Changing a minibinder against the chaperone SecB

The target was the protein-export chaperone SecB from Selenomonas: MKMNIMTEYHSPLILEMLEIVEGVFKKKDSDADEIDLIIRPQYSIEQQGDDLYSVTLSLTLSATNEEIYIHVKGKALFHTTSEHQALIQKNTLAIMFPYLRSYITSLTAQPGVTPIVLPPMNIVAMLEELEKS

The starting design was an 87-residue minibinder: SEVIEFILELVEELVEEEFEKGKKEFKKQKGPLEMSFSYIFKFEDEDNGDKYKVDVVLVLTKDDDDDDDDDDDIEYEYFILALKKVN

Computed backbone of the complex, before any changes:
Amino acid sequence: MKMNIMTEYHSPLILEMLEIVEGVFKKKDSDADEIDLIIRPQYSIEQQGDDLYSVTLSLTLSATNEEIYIHVKGKALFHTTSEHQALIQKNTLAIMFPYLRSYITSLTAQPGVTPIVLPPMNIVAMLEELEKS
Amino acid sequence: SEVIEFILELVEELVEEEFEKGKKEFKKQKGPLEMSFSYIFKFEDEDNGDKYKVDVVLVLTKDDDDDDDDDDDIEYEYFILALKKVN
Repeated sequence: MKMNIMTEYHSPLILEMLEIVEGVFKKKDSDADEIDLIIRPQYSIEQQGDDLYSVTLSLTLSATNEEIYIHVKGKALFHTTSEHQALIQKNTLAIMFPYLRSYITSLTAQPGVTPIVLPPMNIVAMLEELEKS
Repeated sequence: SEVIEFILELVEELVEEEFEKGKKEFKKQKGPLEMSFSYIFKFEDEDNGDKYKVDVVLVLTKDDDDDDDDDDDIEYEYFILALKKVN
């Protein structure tokens, strides 16, 4: 099987800084063996200069019975010459999400408590959630 | 399907080639910990003319614990954001 191949984009995007600015973990006593979590992302971007963007990504995780509530917010500074907003969003999500995931693991680690570890988030699914707003 | 699996193997090979180019670009930047690139890979099956399109994000990372100039510590991960038959 032979394919003709063409490559159209390669826009570099550079993470210059990332800071977790909000972190909340609230837990109620529960006898449940399994807890279903709903993940709600929020994303915003502000251009701060030529080729410089400040991005805010929040992840809010909650259980349907309010057994668990988690909220984390990261702010990051990115440099890119790209003007394609959809590409900037995809790239910033890919870079920022692992940091927020790692922070949630640390935030929820306690003696005698299994930490909450998010699975590798499907970026397509996260983009779909953002489009619902 | 057999065609989709073949395309995914091609994407892996293309990503490895783009990674080597991206390492060079990463070295030019002063002090970044991560750099990303976006691609649309387009494939046309030479036998039947079917066309496929794959959206990919490639992320390069550098271990901040190593302050020397050795570029062997640059790693990558990639994400397929969409794969679809165009015709």

Every structure and outcome below is a computed prediction, untested by experiment.

The first trial combined S38L and D45M, both in the binder's first strand. Ser38 made a backbone hydrogen bond with target His10 and also bonded to target Asn91, while Asp45 rested against target Met3. The predicted effect was strongly negative, and the starting design remained the incumbent. No reliable pose emerged. Both changes replaced polar groups with greasy ones, but neither could be blamed individually.

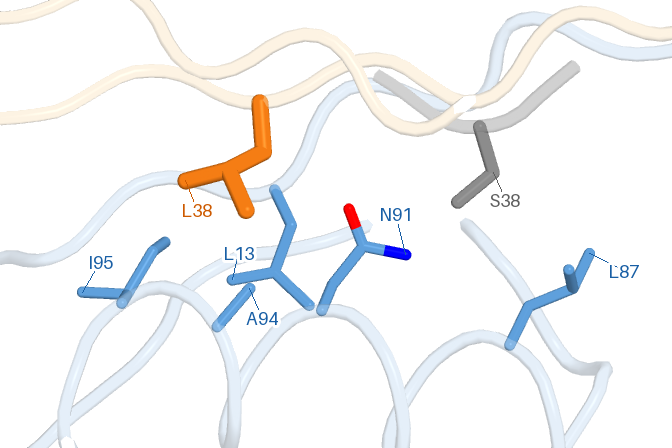
S38L superimposed near target Leu87 and Asn91, with the old side chain gray, the new one orange and target residues blue. Here and below, any dashes link polar atoms that lie close in one sampled model; the text follows the consensus of the predictions, so the two can differ.

Trial 2 paired F6Y with T61R. Phe6, in the first helix, lay against target Met1 and Met3; Thr61, in the second strand, had no lasting target contact. The variant was expected to be a stronger binder and became the incumbent. Tyr6 kept both contacts and added a hydrogen bond to the Met1 backbone, plausibly securing the target's N-terminus. Arg61 found no steady partner, and binder Leu33 gained a backbone bond with target Leu15.

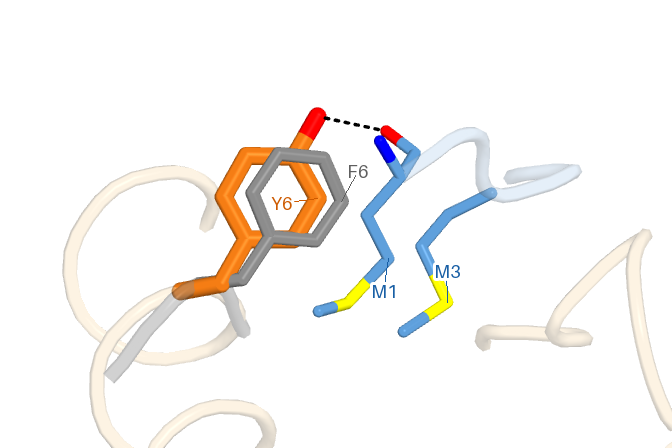
F6Y beside target Met1 and Met3.

Trial 3 made S38N alone, at the serine that bonded to target His10 and Asn91. The predicted effect was negative, so serine stayed. Asn38 preserved both bonds and also touched target Leu87. The contacts did not explain the loss, though the larger amide may have fitted poorly between the target's strand and helix.

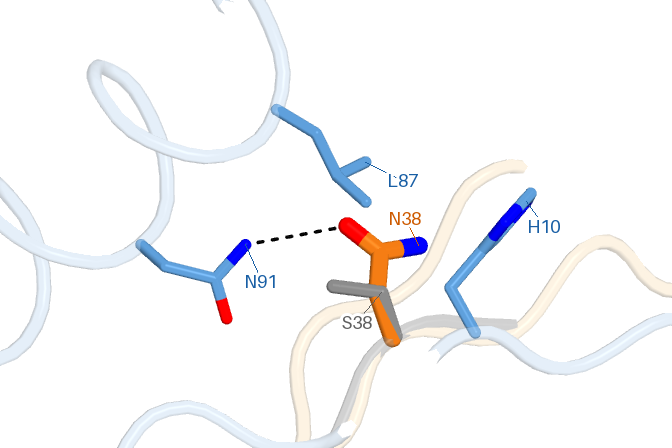
S38N with target His10, Leu87 and Asn91.

In trial 4, E34A accompanied L81F. Glu34, in the first strand, paired with the backbone of target Leu15 and hydrogen-bonded to target Tyr99; Leu81, in the third, touched target Lys90 and Ile123. Together they had a positive predicted effect, and both were kept. Ala34 retained the pairing but gave up Tyr99, while Phe81 reached further, to target Val124 and Leu127. The ring probably covered this hydrophobic patch more fully, although its contribution was not isolated. Binder Leu33 lost its backbone bond.

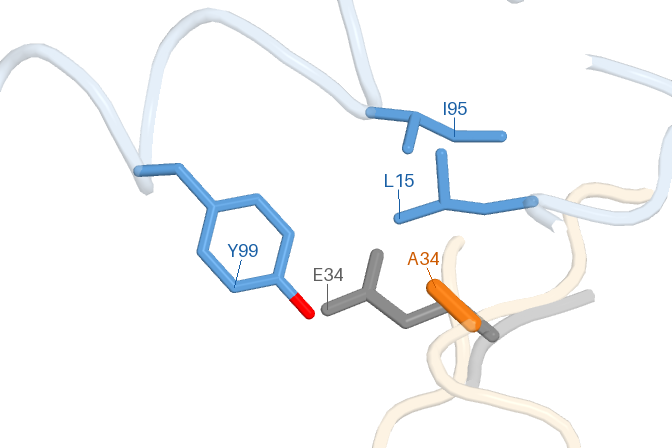
E34A near target Leu15, Ile95 and Tyr99.

Trial 5 introduced P32A in the loop before the first strand, where proline leaned on target Ile14. A stronger binder was predicted, and it took over as incumbent. Ala32 only grazed the target, but binder Glu18 gained a hydrogen bond to target Tyr9 and Leu33 recovered its bond with target Leu15. Freeing the loop may have let other residues settle.

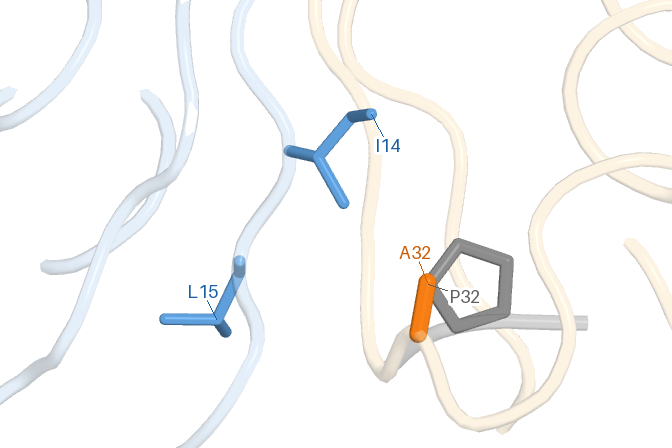
P32A next to target Ile14 and Leu15.

Trial 6 joined E2L to D45Y. Glu2, in the first helix, had no regular target partner, and Asp45 touched target Met3. The predicted effect was strongly negative, and neither was kept. The complex could not be modelled reliably. This had now happened twice with a bulky replacement for Asp45, casting suspicion on that position, though each time a second change was present.

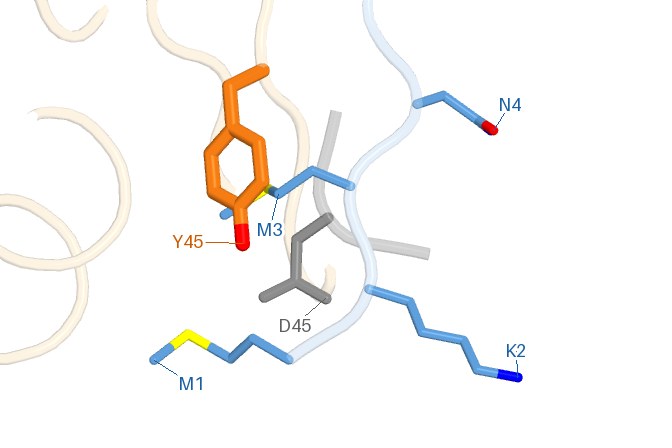
D45Y superimposed near target Met1, Lys2, Met3 and Asn4.

Trial 7 made L33P and F79Y. Leu33, in the loop, bonded to the backbone of target Leu15 and touched Leu15, Glu16 and Met17; Phe79, in the third strand, sat on target Ala94 and Ile123. The result, expected to be a stronger binder, replaced the incumbent. Pro33 touched only Leu15 and lost the bond, Tyr79 kept both contacts, and binder Arg61 now bonded to the backbone of target Ala94 and Ile95. Proline may have stiffened the entry to the strand, but the two changes were not separated.

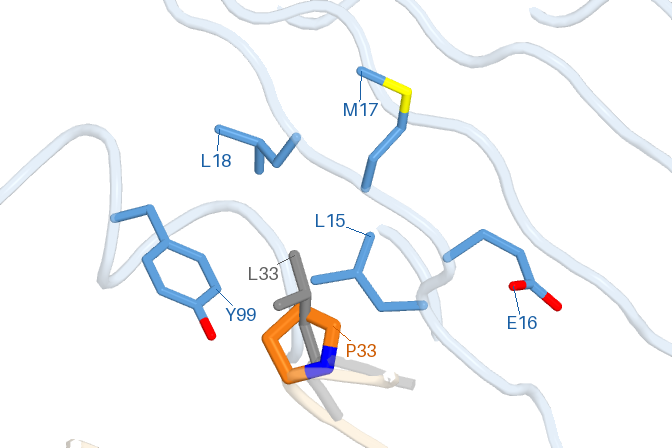
L33P with target Leu15, Glu16 and Met17.

Trial 8 coupled L10M with E44D. Leu10, in the first helix, contacted target Met3, and Glu44, in the first strand, paired with the backbone of target Asn4. A much weaker binder was predicted, and the incumbent stood. Met10 still touched Met3, but the strands slipped by two residues: Asp44 paired with target Lys2, and binder Ala34 with target Leu13. The helix lost contacts with target Met1 and Met3. Aspartate's low strand propensity may have encouraged the slip, though L10M could have contributed.

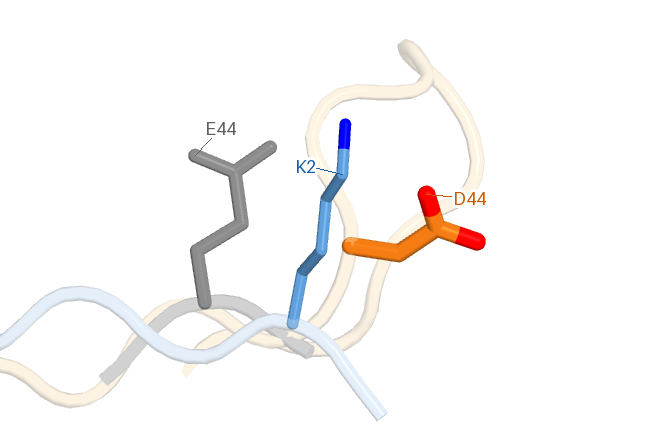
E44D beside target Lys2, with the two binders superimposed.

Trial 9 combined S36A with S38N. These first-strand serines both hydrogen-bonded to target Asn91 and paired with the backbone of target Leu13 and His10, respectively. The predicted effect was negative, and both serines remained. Ala36 kept its pairing but, lacking a hydroxyl, lost the Asn91 bond; Asn38 kept its contacts. Since S38N had been unfavorable alone, the cost of alanine was uncertain.

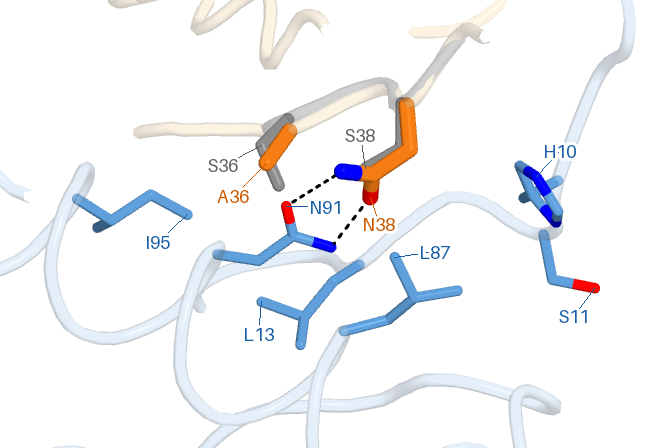
S36A and S38N near target His10, Leu13, Asn91 and Ile95.

Trial 10 brought A32S and E44Q. Ala32 brushed target Ile14 and Leu15, while Glu44 paired with target Asn4. The predicted effect was neutral, leaving the incumbent in place. Ser32 added a hydrogen bond to the Leu15 backbone, and Gln44 held the original pairing. An exposed loop bond may gain little over bonding to water.

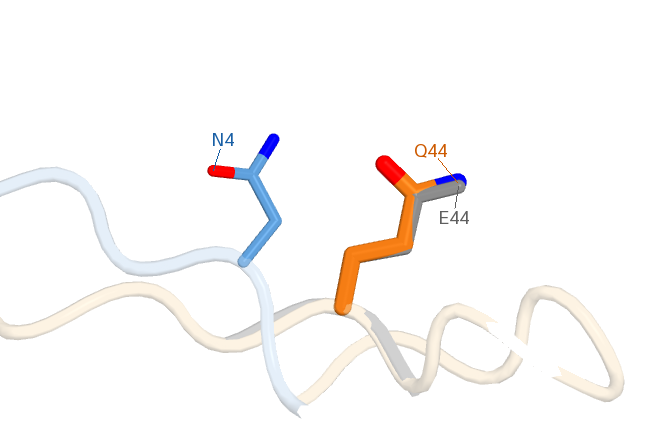
E44Q opposite target Asn4.

In trial 11 the changes were A34S and E46R. Ala34 paired with target Leu15, and Glu46, just past the first strand, with target Lys2. The variant was expected to bind about as well and was not adopted. Both pairings survived, and Arg46 added a hydrogen bond to target Asn4, but binder Arg61 lost its bonds to the target helix. Gains and losses may have cancelled, or each may have mattered little.

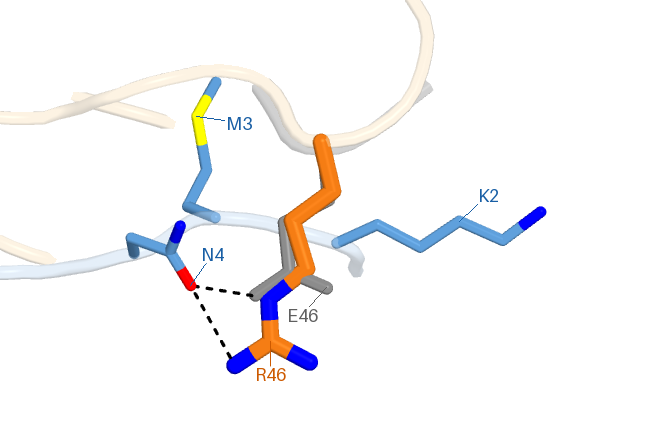
E46R with target Lys2, Met3 and Asn4.

Trial 12 made M35W, at a first-strand methionine lying across target Pro12 and Ile14. The tryptophan variant was expected to be a far weaker binder, so methionine stayed. Trp35 touched only Ile14, while binder Glu18 lost target Tyr9 and binder Gln29 lost Ile14. The rigid ring probably could not follow a surface that suited a flexible chain, and disturbed its neighbors.

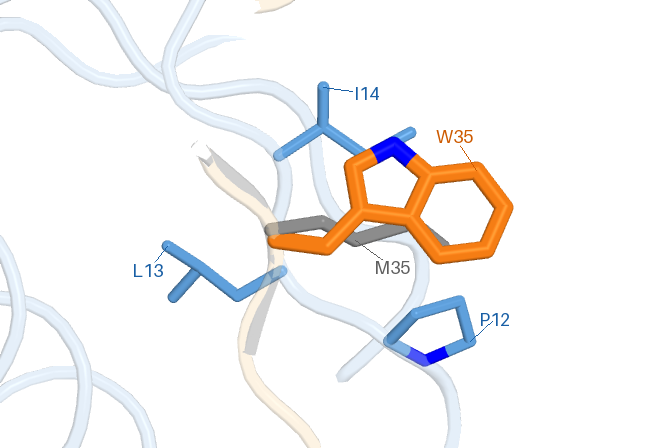
M35W against target Pro12, Leu13 and Ile14.

Trial 13 paired Q29F with S36W. Gln29, in the loop, touched target Ile14; Ser36 paired with target Leu13 and sat against target Asn91 and Ile95. The predicted effect was large and negative, and both were discarded. Phe29 made no consistent contact, and the strand slid so that Trp36 paired with target His10 and binder Ser38 with target Glu8. The binder's helix let go of target Met1. Tryptophan was probably too large for the serine's site, although it was not tried alone.

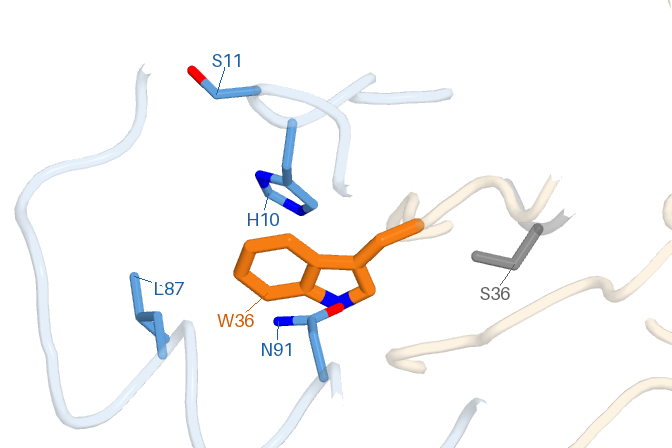
S36W near target His10, Leu87 and Asn91, with the two binders superimposed.

Trial 14 made R61T, at the arginine that bonded to the backbone of target Ala94 and Ile95 and touched target Pro98. The predicted effect was negligible, and the incumbent kept arginine. Thr61 merely skimmed target Tyr99. Those bonds thus appeared dispensable, suggesting that F6Y had driven the gain in trial 2.

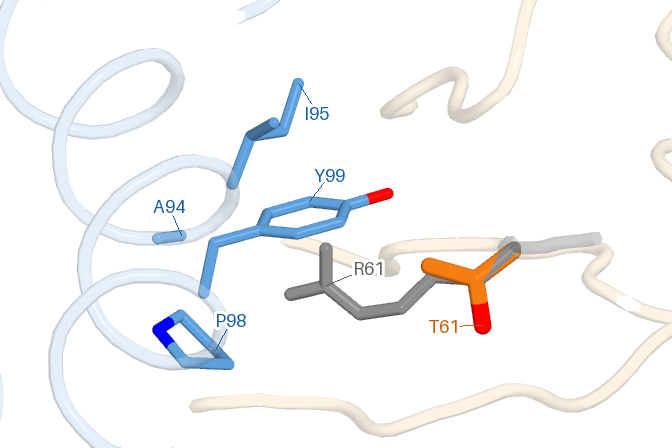
R61T near target Ala94, Ile95, Pro98 and Tyr99.

Trial 15 combined Y6F and A34L. Tyr6 hydrogen-bonded to target Met1, and Ala34 paired with target Leu15. Expected to be a weaker binder, the variant was set aside. Phe6 lost the hydrogen bond. Leu34 added contacts with target Ile95 and Tyr99, but binder Val59 and Arg61 lost their hold on target Ala94. The missing hydroxyl, crowding by leucine, or both could have been responsible.

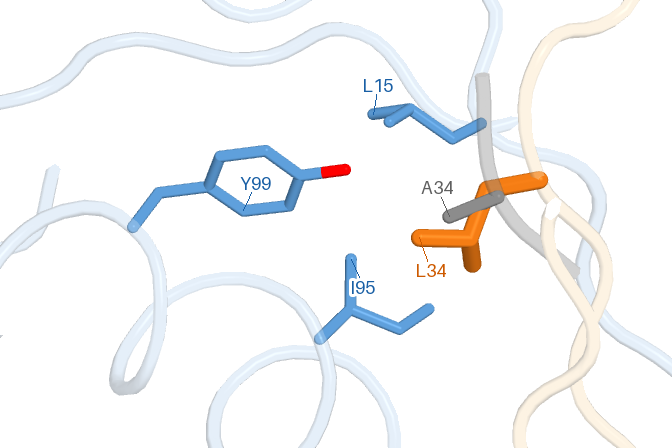
A34L with target Leu15, Ile95 and Tyr99.

Trial 16 joined M35F to R61K. Met35 spanned target Pro12 and Ile14, while Arg61 bonded to target Ala94 and Ile95. The predicted effect was strongly negative, and the incumbent held. Lys61 hardly reached the target. Phe35, like tryptophan, lost Pro12, and binder Glu18 again lost target Tyr9. Because arginine had been replaceable, the ring at position 35 was the likelier cause.

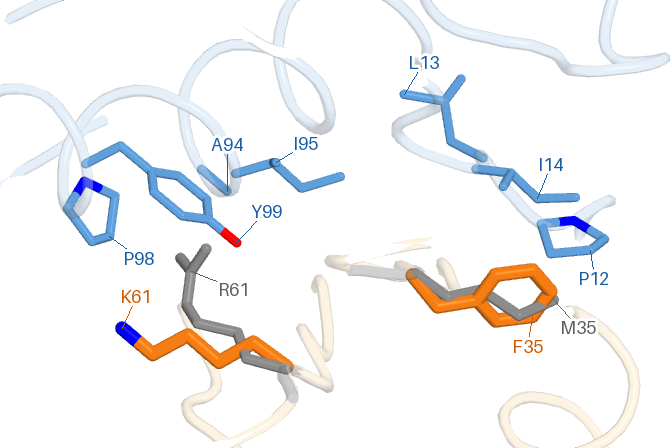
M35F and R61K with target Pro12, Ile14, Ala94 and Ile95.

Trial 17 made E44I, at the glutamate paired with target Asn4. Predicted binding was essentially unchanged, and glutamate stayed. Ile44 kept the backbone bond, as glutamine had. The position seemed to need a residue comfortable in a strand, with charge mattering little.

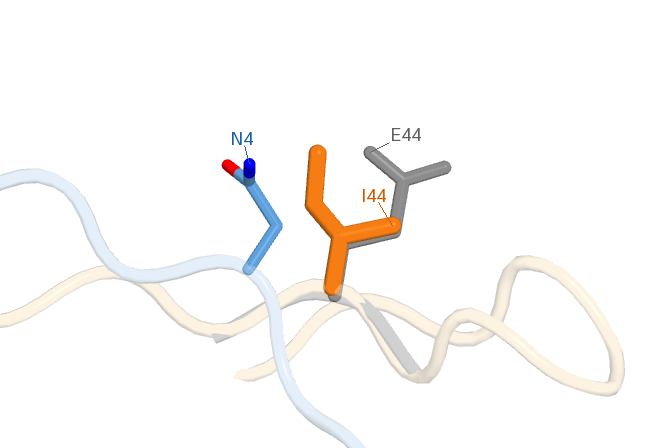
E44I opposite target Asn4.

The best design carried F6Y, P32A, L33P, E34A, T61R, F79Y and L81F. It had a confidently modelled interface and was expected to be a much stronger binder than the start: SEVIEYILELVEELVEEEFEKGKKEFKKQKGAPAMSFSYIFKFEDEDNGDKYKVDVVLVLRKDDDDDDDDDDDIEYEYYIFALKKVN

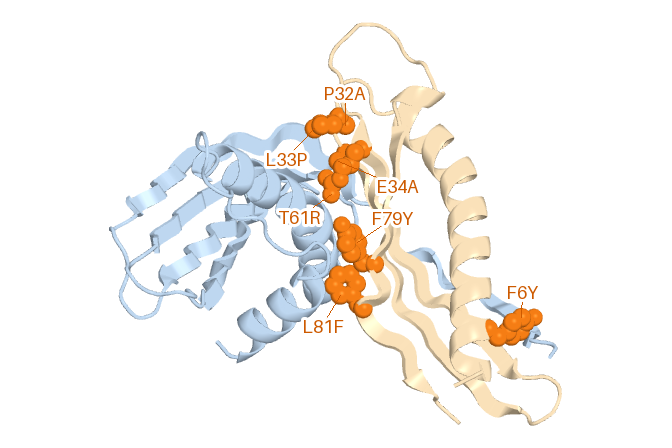
The final complex, with the target pale blue, the binder pale orange and the changed side chains as orange spheres.

The predictions favor a binder whose residues 34 to 46 pair, backbone to backbone, with the target's N-terminal stretch from Leu15 to Lys2. Along that strand they favor a small residue at 34, flexible methionine at 35, and serines at 36 and 38 facing target Asn91, with glutamate, glutamine or isoleucine acceptable at 44. Around it they favor tyrosine at 6 against target Met1 and Met3, alanine or serine at 32, proline at 33, and aromatic rings at 79 and 81 over the hydrophobic patch around target Ile123, though several of these were tried only in pairs. Hydrogen bonds from positions 32, 46 and 61 brought no evident predicted benefit. The predictions argue against aromatic rings at 35 and asparagine at 38 and, less certainly, against bulky residues at 34, 36, 38 or 45 and aspartate at 44.